# Nanobody variants against nitrogen regulatory protein P-II

Target, nitrogen regulatory protein P-II from Alphaproteobacteria: MKFKFITATINISMVDKVEQRLRKIAAPGLSVSNVQGYGAHKNFFQRDLMTTHARLQIYAPENRVAEIVDAIMDAGGTGSEDDGIVAVSSVDAVYRIGDKKEANAEEF

Starting binder, a nanobody (VHH): QLQLVESGGGLVQAGGSMRLSCAASGSIADKSVGWHRQAPGKQRELVAAIVGKGTFFDDSVKGRFTISRDNTKNTVYLQMNSLKVEDTAVYYCARYHSSDDGKTYWGQGTQVTVSS

A model of the two together, with the target as the first chain:
Amino acid sequence: MKFKFITATINISMVDKVEQRLRKIAAPGLSVSNVQGYGAHKNFFQRDLMTTHARLQIYAPENRVAEIVDAIMDAGGTGSEDDGIVAVSSVDAVYRIGDKKEANAEEF
Amino acid sequence: QLQLVESGGGLVQAGGSMRLSCAASGSIADKSVGWHRQAPGKQRELVAAIVGKGTFFDDSVKGRFTISRDNTKNTVYLQMNSLKVEDTAVYYCARYHSSDDGKTYWGQGTQVTVSS
């Protein structure tokens, strides 16, 4: 079974709800960081405000990916265009720093 | 309590096609659904899923399998084309967690055997 890397950028106001939902399904380890960014400006007088989003990062077994993505989208979405994104990436290998061994997806 | 019942499995020759169905005892509208499979001696793996309005496929089946649903019949389908011996497994239907209980609902599985 392969690992996948799930990255989501969600509205920071929804972080608590998404985090609670991920805990309810026992999603494997979650990393949360605040991010600030901006989009392209089309008008000098309407500068993009710094976007207040949170970035979630999860390494998960492939068989949990649909469940986790569903949870993020369900809890973090309002139907608004600024709800954010979730992306799923392939990961070739995951290593545990503490014991210097490759992690086994079945253990997660 | 939601129940899922898979059907449509059986024996098929490599290169052939097969369609699996999953009948749900309740509404699956607005719910994420999927198909997983388990080959002998292997862990259950994701095959395909509908999450929101998008779809996910395992790399090994992408381009060969299609997932769809009919919400009026509460049924999920897996169309499998260009089947390979490696596709031999028990196929399980899933309806992913509800906000109420946080549990994925699983069917009992249907055997698919691809012969060379």

The site is mostly helical. Target residues Glu62 to Asp74 mix acidic side chains with nonpolar ones such as Ala66 and Val69, and a neighboring helix presents Arg21, Lys24 and Ile25. Numbering is sequential along each chain and follows no antibody scheme. All structures and effects on binding are computed, and none has been tested by experiment.

## The CDR3 and CDR2 surfaces

The first candidate has tryptophan in place of Ser99 and arginine in place of Thr104, both in the binder's CDR3. Ser99 grazes target Arg21, and Thr104 hydrogen-bonds to target Glu67. Predicted binding is greatly reduced relative to the start, and the binder cannot be placed reliably. Crowding at position 99 is one possible cause, but the two effects cannot be separated.

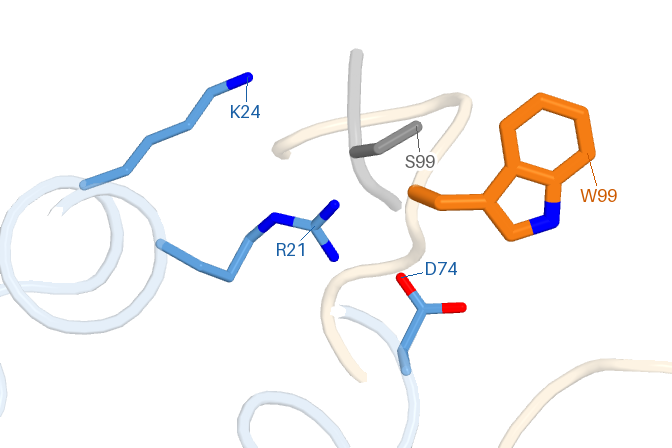
Tryptophan in place of Ser99, overlaid on the earlier pose, with the old side chain gray, the new one orange and target Arg21, Lys24 and Asp74 blue. Throughout, dashed lines are the polar contacts of just the one model drawn; a bond that most other predictions lack is treated as absent in the text.

The next candidate has tyrosine in place of both Val51 and Ser99. Val51, in CDR2, rests against target Ala66, Val69 and Asp70, while Ser99 just reaches target Arg21. The pair scores far below the start and yields no dependable pose. Either a buried hydroxyl at 51 or a bulky ring at 99 might be responsible.

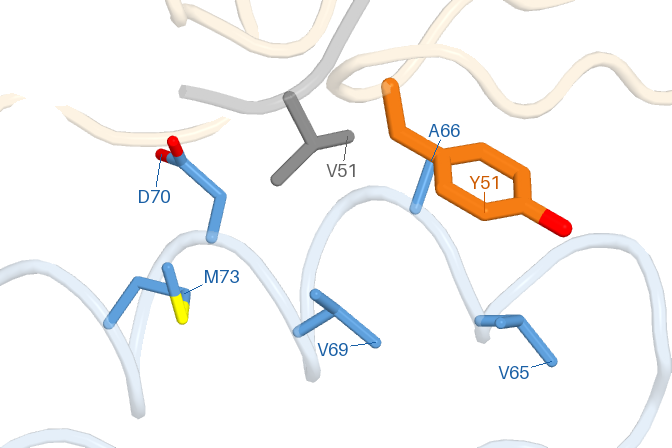
Tyrosine in place of Val51, with target Val65, Ala66, Val69, Asp70 and Met73.

Another candidate combines leucine in place of Phe56 and tyrosine in place of Phe57, both in CDR2, with glycine in place of Ser99. Phe56 lies against target Val69 and Val88, Phe57 has no lasting contact, and Ser99 skims target Arg21. Predicted binding is greatly improved, and all three mutations enter the running best. Leu56 meets target Ala66, Tyr57 still lacks a steady partner, and Gly99 brushes target Arg21, Lys24 and Asp74. Binder His97 loses its hydrogen bond to Arg21. These contacts do not explain the gain, although glycine may let CDR3 bend more comfortably.

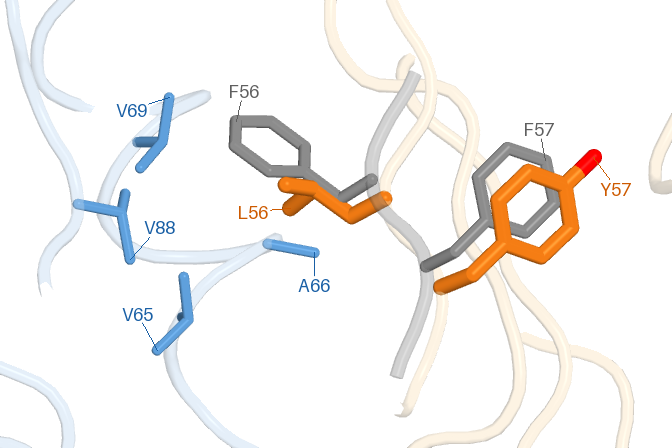
Leucine in place of Phe56 and tyrosine in place of Phe57, with target Val65, Ala66, Val69 and Val88.

## CDR1 and the CDR3 loop

On this background come asparagine in place of Ser32, proline in place of Gly99 and alanine in place of Thr104. Ser32, in CDR1, hydrogen-bonds to target Asp70, Gly99 sits lightly by target Arg21, Lys24 and Asp74, and Thr104 bonds to target Glu67. Computed binding goes down sharply, with no trustworthy pose. Proline may restrict the loop, and the other two mutations remove hydrogen-bonding hydroxyls, so any of them could contribute.

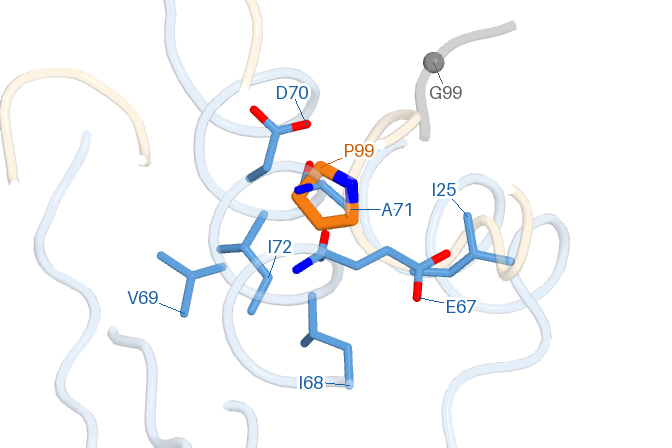
Proline in place of Gly99, overlaid on the earlier pose, with target Ile25 and Glu67 through Ile72.

Tryptophan in place of Gly102 changes a CDR3 residue that only brushes target Lys24 and Ile25. This candidate scores below the running best. The indole does lie against target Arg21 and Lys24, so the loss of glycine's backbone freedom may cost more than the new contact returns.

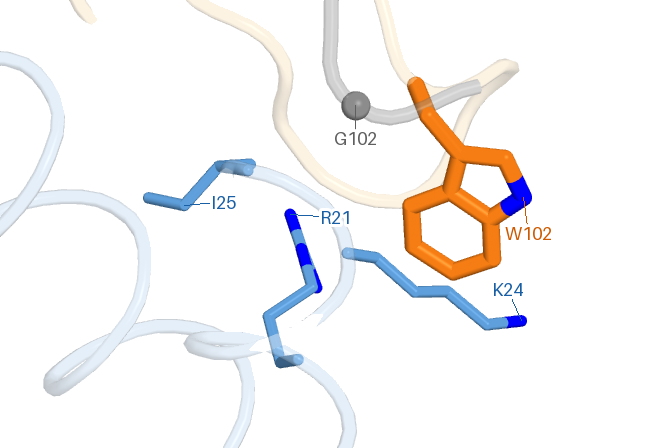
Tryptophan in place of Gly102, with target Arg21, Lys24 and Ile25.

## Around target Glu62 and Asp70

Threonine in place of Asp58 alters a CDR2 residue whose negative charge sits close to that of target Glu62. Predicted binding is improved, and Thr58 is carried forward. Its hydroxyl hydrogen-bonds to Glu62, which probably turns a repulsion into an attraction. The gain comes even though binder Thr104 loses its hydrogen bond to target Glu67.

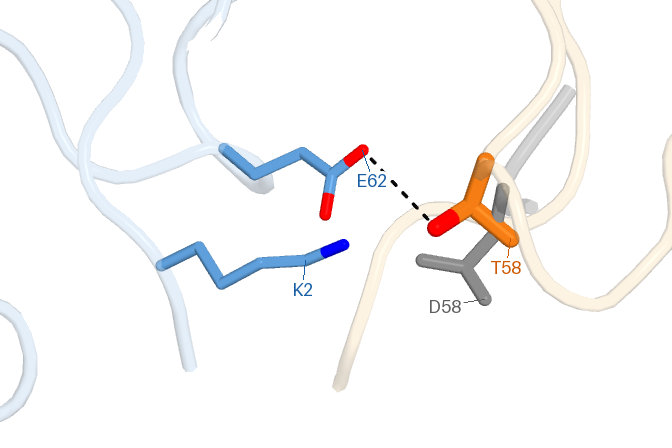
Threonine in place of Asp58, with target Lys2 and Glu62.

The next candidate has valine in place of Ser32, which both touches and hydrogen-bonds to target Asp70. This single mutation is predicted to destabilize the complex severely, and no reliable pose emerges. Valine's branched side chain cannot donate a hydrogen bond, suggesting that the carboxylate needs a small polar partner here.

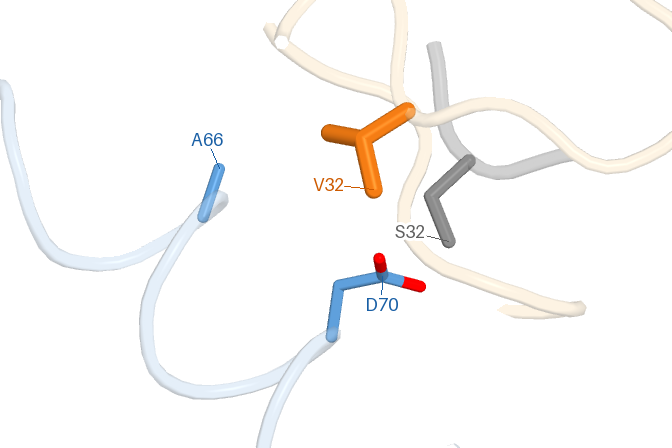
Valine in place of Ser32, with target Ala66 and Asp70.

Tyrosine in place of Ser32 is then paired with isoleucine in place of Ala49. The serine bonds to target Asp70, and the CDR2 alanine makes marginal contact with target Ala66. Computed binding goes down steeply, leaving the binder's placement uncertain. Tyrosine keeps a hydroxyl but probably holds it too far out to mimic serine, and isoleucine may add crowding.

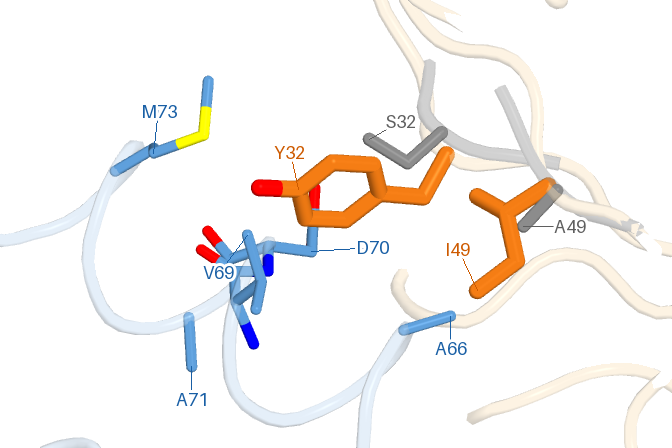
Tyrosine in place of Ser32 and isoleucine in place of Ala49, overlaid on the earlier pose, with target Ala66, Val69, Asp70 and Met73.

## CDR3 along the target helices

Glutamate in place of Asp100 lengthens an acidic binder residue that grazes target Lys24. Predicted binding is essentially unchanged, and the running best keeps aspartate. Glu100 forms a backbone hydrogen bond with Lys24, a contact that likely depends little on side-chain length.

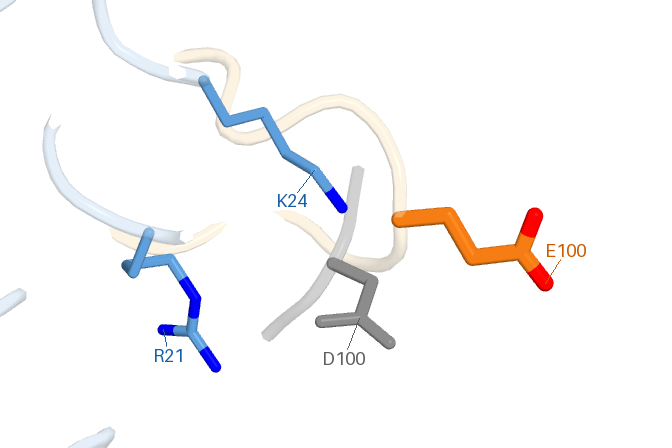
Glutamate in place of Asp100, with target Arg21 and Lys24.

Asparagine in place of Thr104 affects a residue that now only skims target Glu67. The candidate scores about level with the running best and is not retained. Asn104 settles against Glu67, and binder Ser98 gains a hydrogen bond to target Asp70. Why these additions bring no benefit is unclear from the contacts.

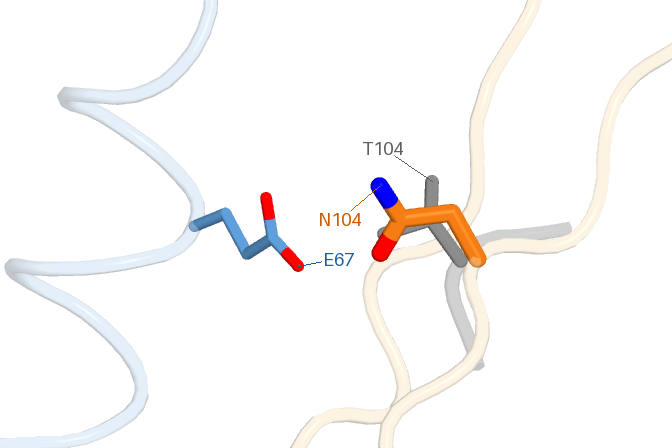
Asparagine in place of Thr104, with target Glu67.

Leucine in place of Ser32 comes next, together with asparagine in place of Tyr96. Ser32 bonds to target Asp70, while Tyr96 in CDR3 covers target Ala66, Glu67 and Asp70. Predicted binding is greatly reduced, and the model settles on no clear arrangement. Losing the serine might be enough, as with valine, though removal of the ring may also matter.

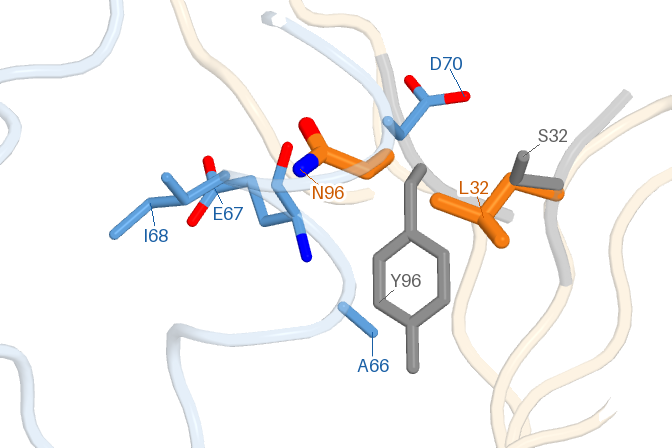
Asparagine in place of Tyr96 and leucine in place of Ser32, overlaid on the earlier pose, with target Ala66, Glu67, Ile68 and Asp70.

Another candidate has leucine in place of Tyr96 and asparagine in place of His97. The tyrosine spans target Ala66, Glu67 and Asp70, and the histidine leans on target Arg21. Computed binding goes down. Leu96 keeps Ala66 and Asp70 but loses Glu67, while Asn97 leaves Arg21 for faint contacts with target Ile25, Glu67 and Asp70. The smaller side chains probably cover the helices less well, though the share of each is unknown.

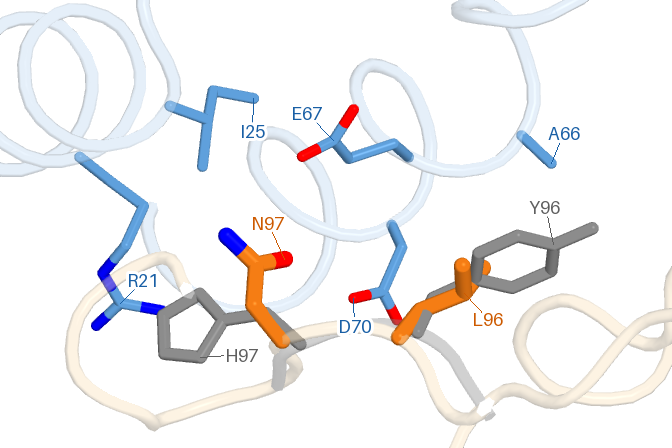
Leucine in place of Tyr96 and asparagine in place of His97, with target Arg21, Ile25, Ala66, Glu67 and Asp70.

Lysine in place of Tyr96 is combined with tryptophan in place of Asp100. Tyr96 lies over target Ala66, Glu67 and Asp70, and Asp100 is near target Lys24. The combination scores far below the running best, without a credible pose. Although lysine complements the nearby acids in charge, it may be a poor substitute for a flat ring, and tryptophan removes a negative charge beside Lys24.

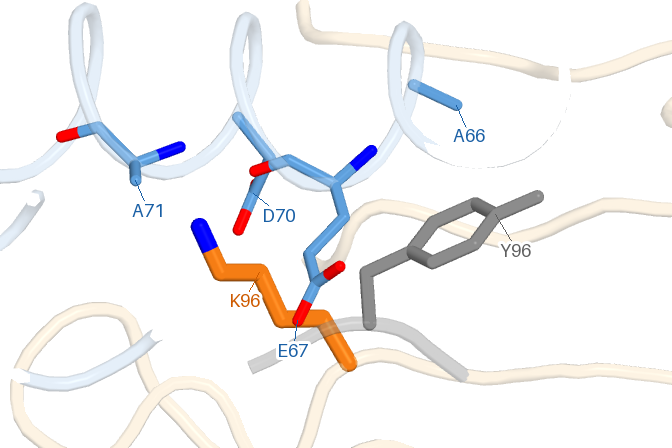
Lysine in place of Tyr96, overlaid on the earlier pose, with target Ala66, Glu67, Asp70 and Ala71.

## The nonpolar patch facing CDR2

The next candidate has phenylalanine in place of Val51 and tyrosine in place of Leu56. Val51 contacts target Ala66, Val69 and Asp70, and Leu56 contacts Ala66. The pair is predicted to stabilize the complex and joins the running best. Phe51 covers target Ala66, Val69 and Met73, while Tyr56 rests on target Glu62 and Val65 and hydrogen-bonds to Glu62. Binder Leu46 and Ser98 also gain contacts with target Ala66 and Ala71, respectively. Fuller coverage of the nonpolar surface and the added hydrogen bond plausibly explain the gain, which cannot be assigned to either mutation alone.

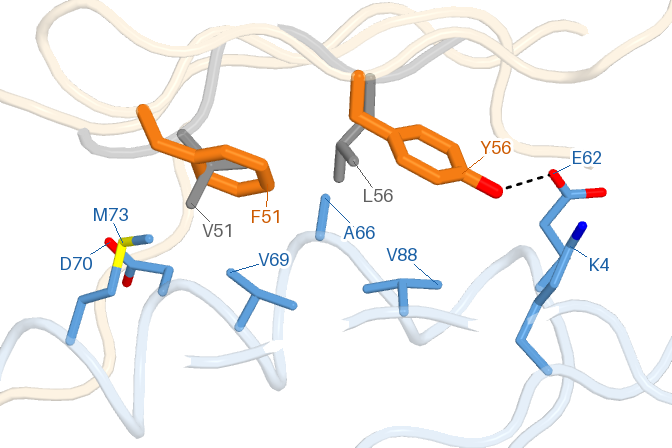
Phenylalanine in place of Val51 and tyrosine in place of Leu56, with target residues including Glu62, Ala66, Val69 and Met73.

## Between target Asp70 and Lys24

A further candidate carries lysine in place of Ser32, isoleucine in place of Phe51 and aspartate in place of Ser98. Ser32 bonds to target Asp70, and Phe51 covers target Ala66, Val69 and Met73. Ser98, in CDR3, hydrogen-bonds to target Arg21 and Asp70 and touches Ala71. Predicted binding is sharply reduced, and the pose is too uncertain to assign contacts. Lysine may not fit at 32, isoleucine offers less surface, and Asp98 could repel Asp70.

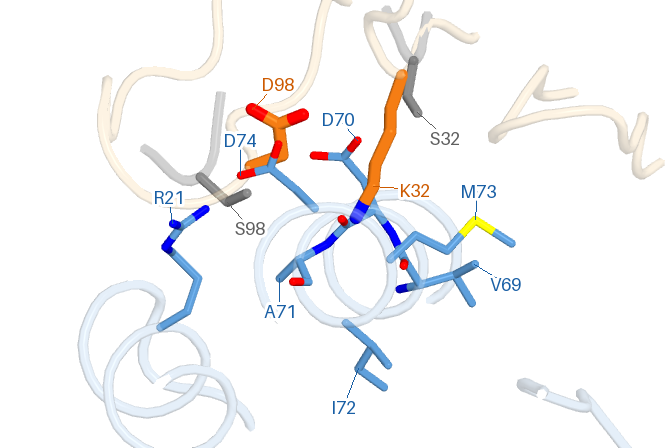
Aspartate in place of Ser98 and lysine in place of Ser32, overlaid on the earlier pose, with target Arg21 and Val69 through Asp74.

Aspartate in place of Gly102 adds a charge where the binder lightly touches target Lys24, Ile25 and Glu67. The mutation is predicted to destabilize the complex. Asp102 forms a salt bridge with Lys24, binder His97 gains contact with target Arg21, and binder Gly99 gains a backbone hydrogen bond to target Asp74. However, binder Ser98 loses its contact with target Ala71, and binder Asp100 its backbone hydrogen bond to Lys24. As with tryptophan, a side chain here may push the loop into a less favorable shape.

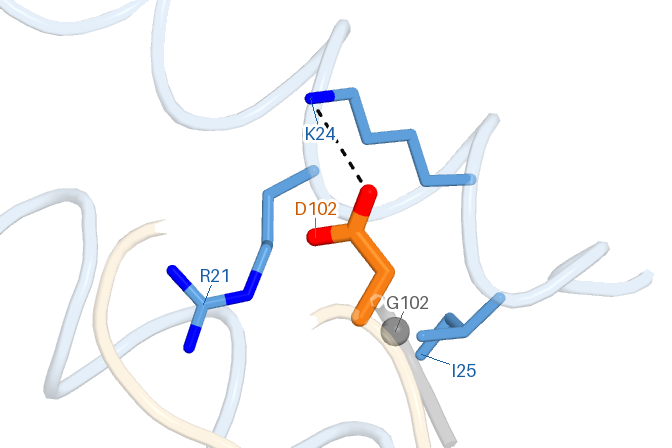
Aspartate in place of Gly102, with target Arg21, Lys24 and Ile25.

## The whole interface

The overall best design carries Phe51, Tyr56, Tyr57, Thr58 and Gly99. It scores far above the start, and its interface is modeled with confidence.

Its sequence: QLQLVESGGGLVQAGGSMRLSCAASGSIADKSVGWHRQAPGKQRELVAAIFGKGTYYTDSVKGRFTISRDNTKNTVYLQMNSLKVEDTAVYYCARYHSGDDGKTYWGQGTQVTVSS

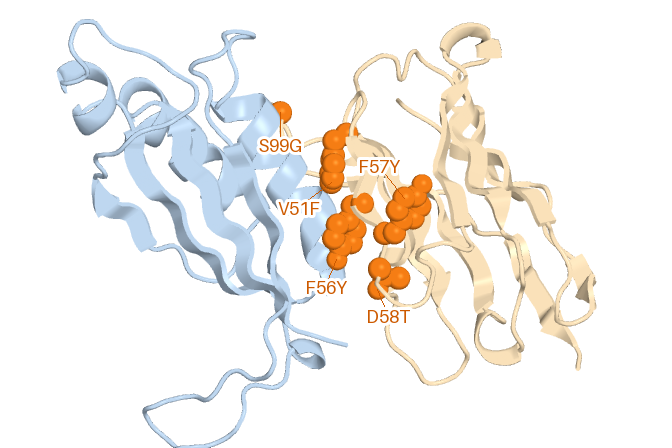
The final complex, with the target pale blue, the binder pale orange and side chains that differ from the start as orange spheres.

The predictions favor a binder that meets this target's acidic helix with hydroxyl groups and covers its nonpolar surface with rings. Binder Ser32 and Ser98 hydrogen-bond to target Asp70, with Ser98 also reaching target Arg21, while binder Tyr56 and Thr58 engage target Glu62. Binder Phe51 and Tyr96 supply aromatic surface around target Ala66. The framework adds support through Gln43, Arg44, Leu46 and Asp59, which meet target Glu106, Asn63, Ala66 and Lys2, respectively.

Single mutations give the clearest preferences: serine at binder position 32, a neutral hydrogen-bond donor at 58 and glycine at 102. Glycine at 99 and the rings at 51, 56 and 96 are supported only by combined mutations. The predictions argue against replacing Ser32, putting an acid next to target Glu62, or adding a side chain at 102, even one that makes a salt bridge. More tentatively, they disfavor bulk or proline at 99 and loss of the ring at 96.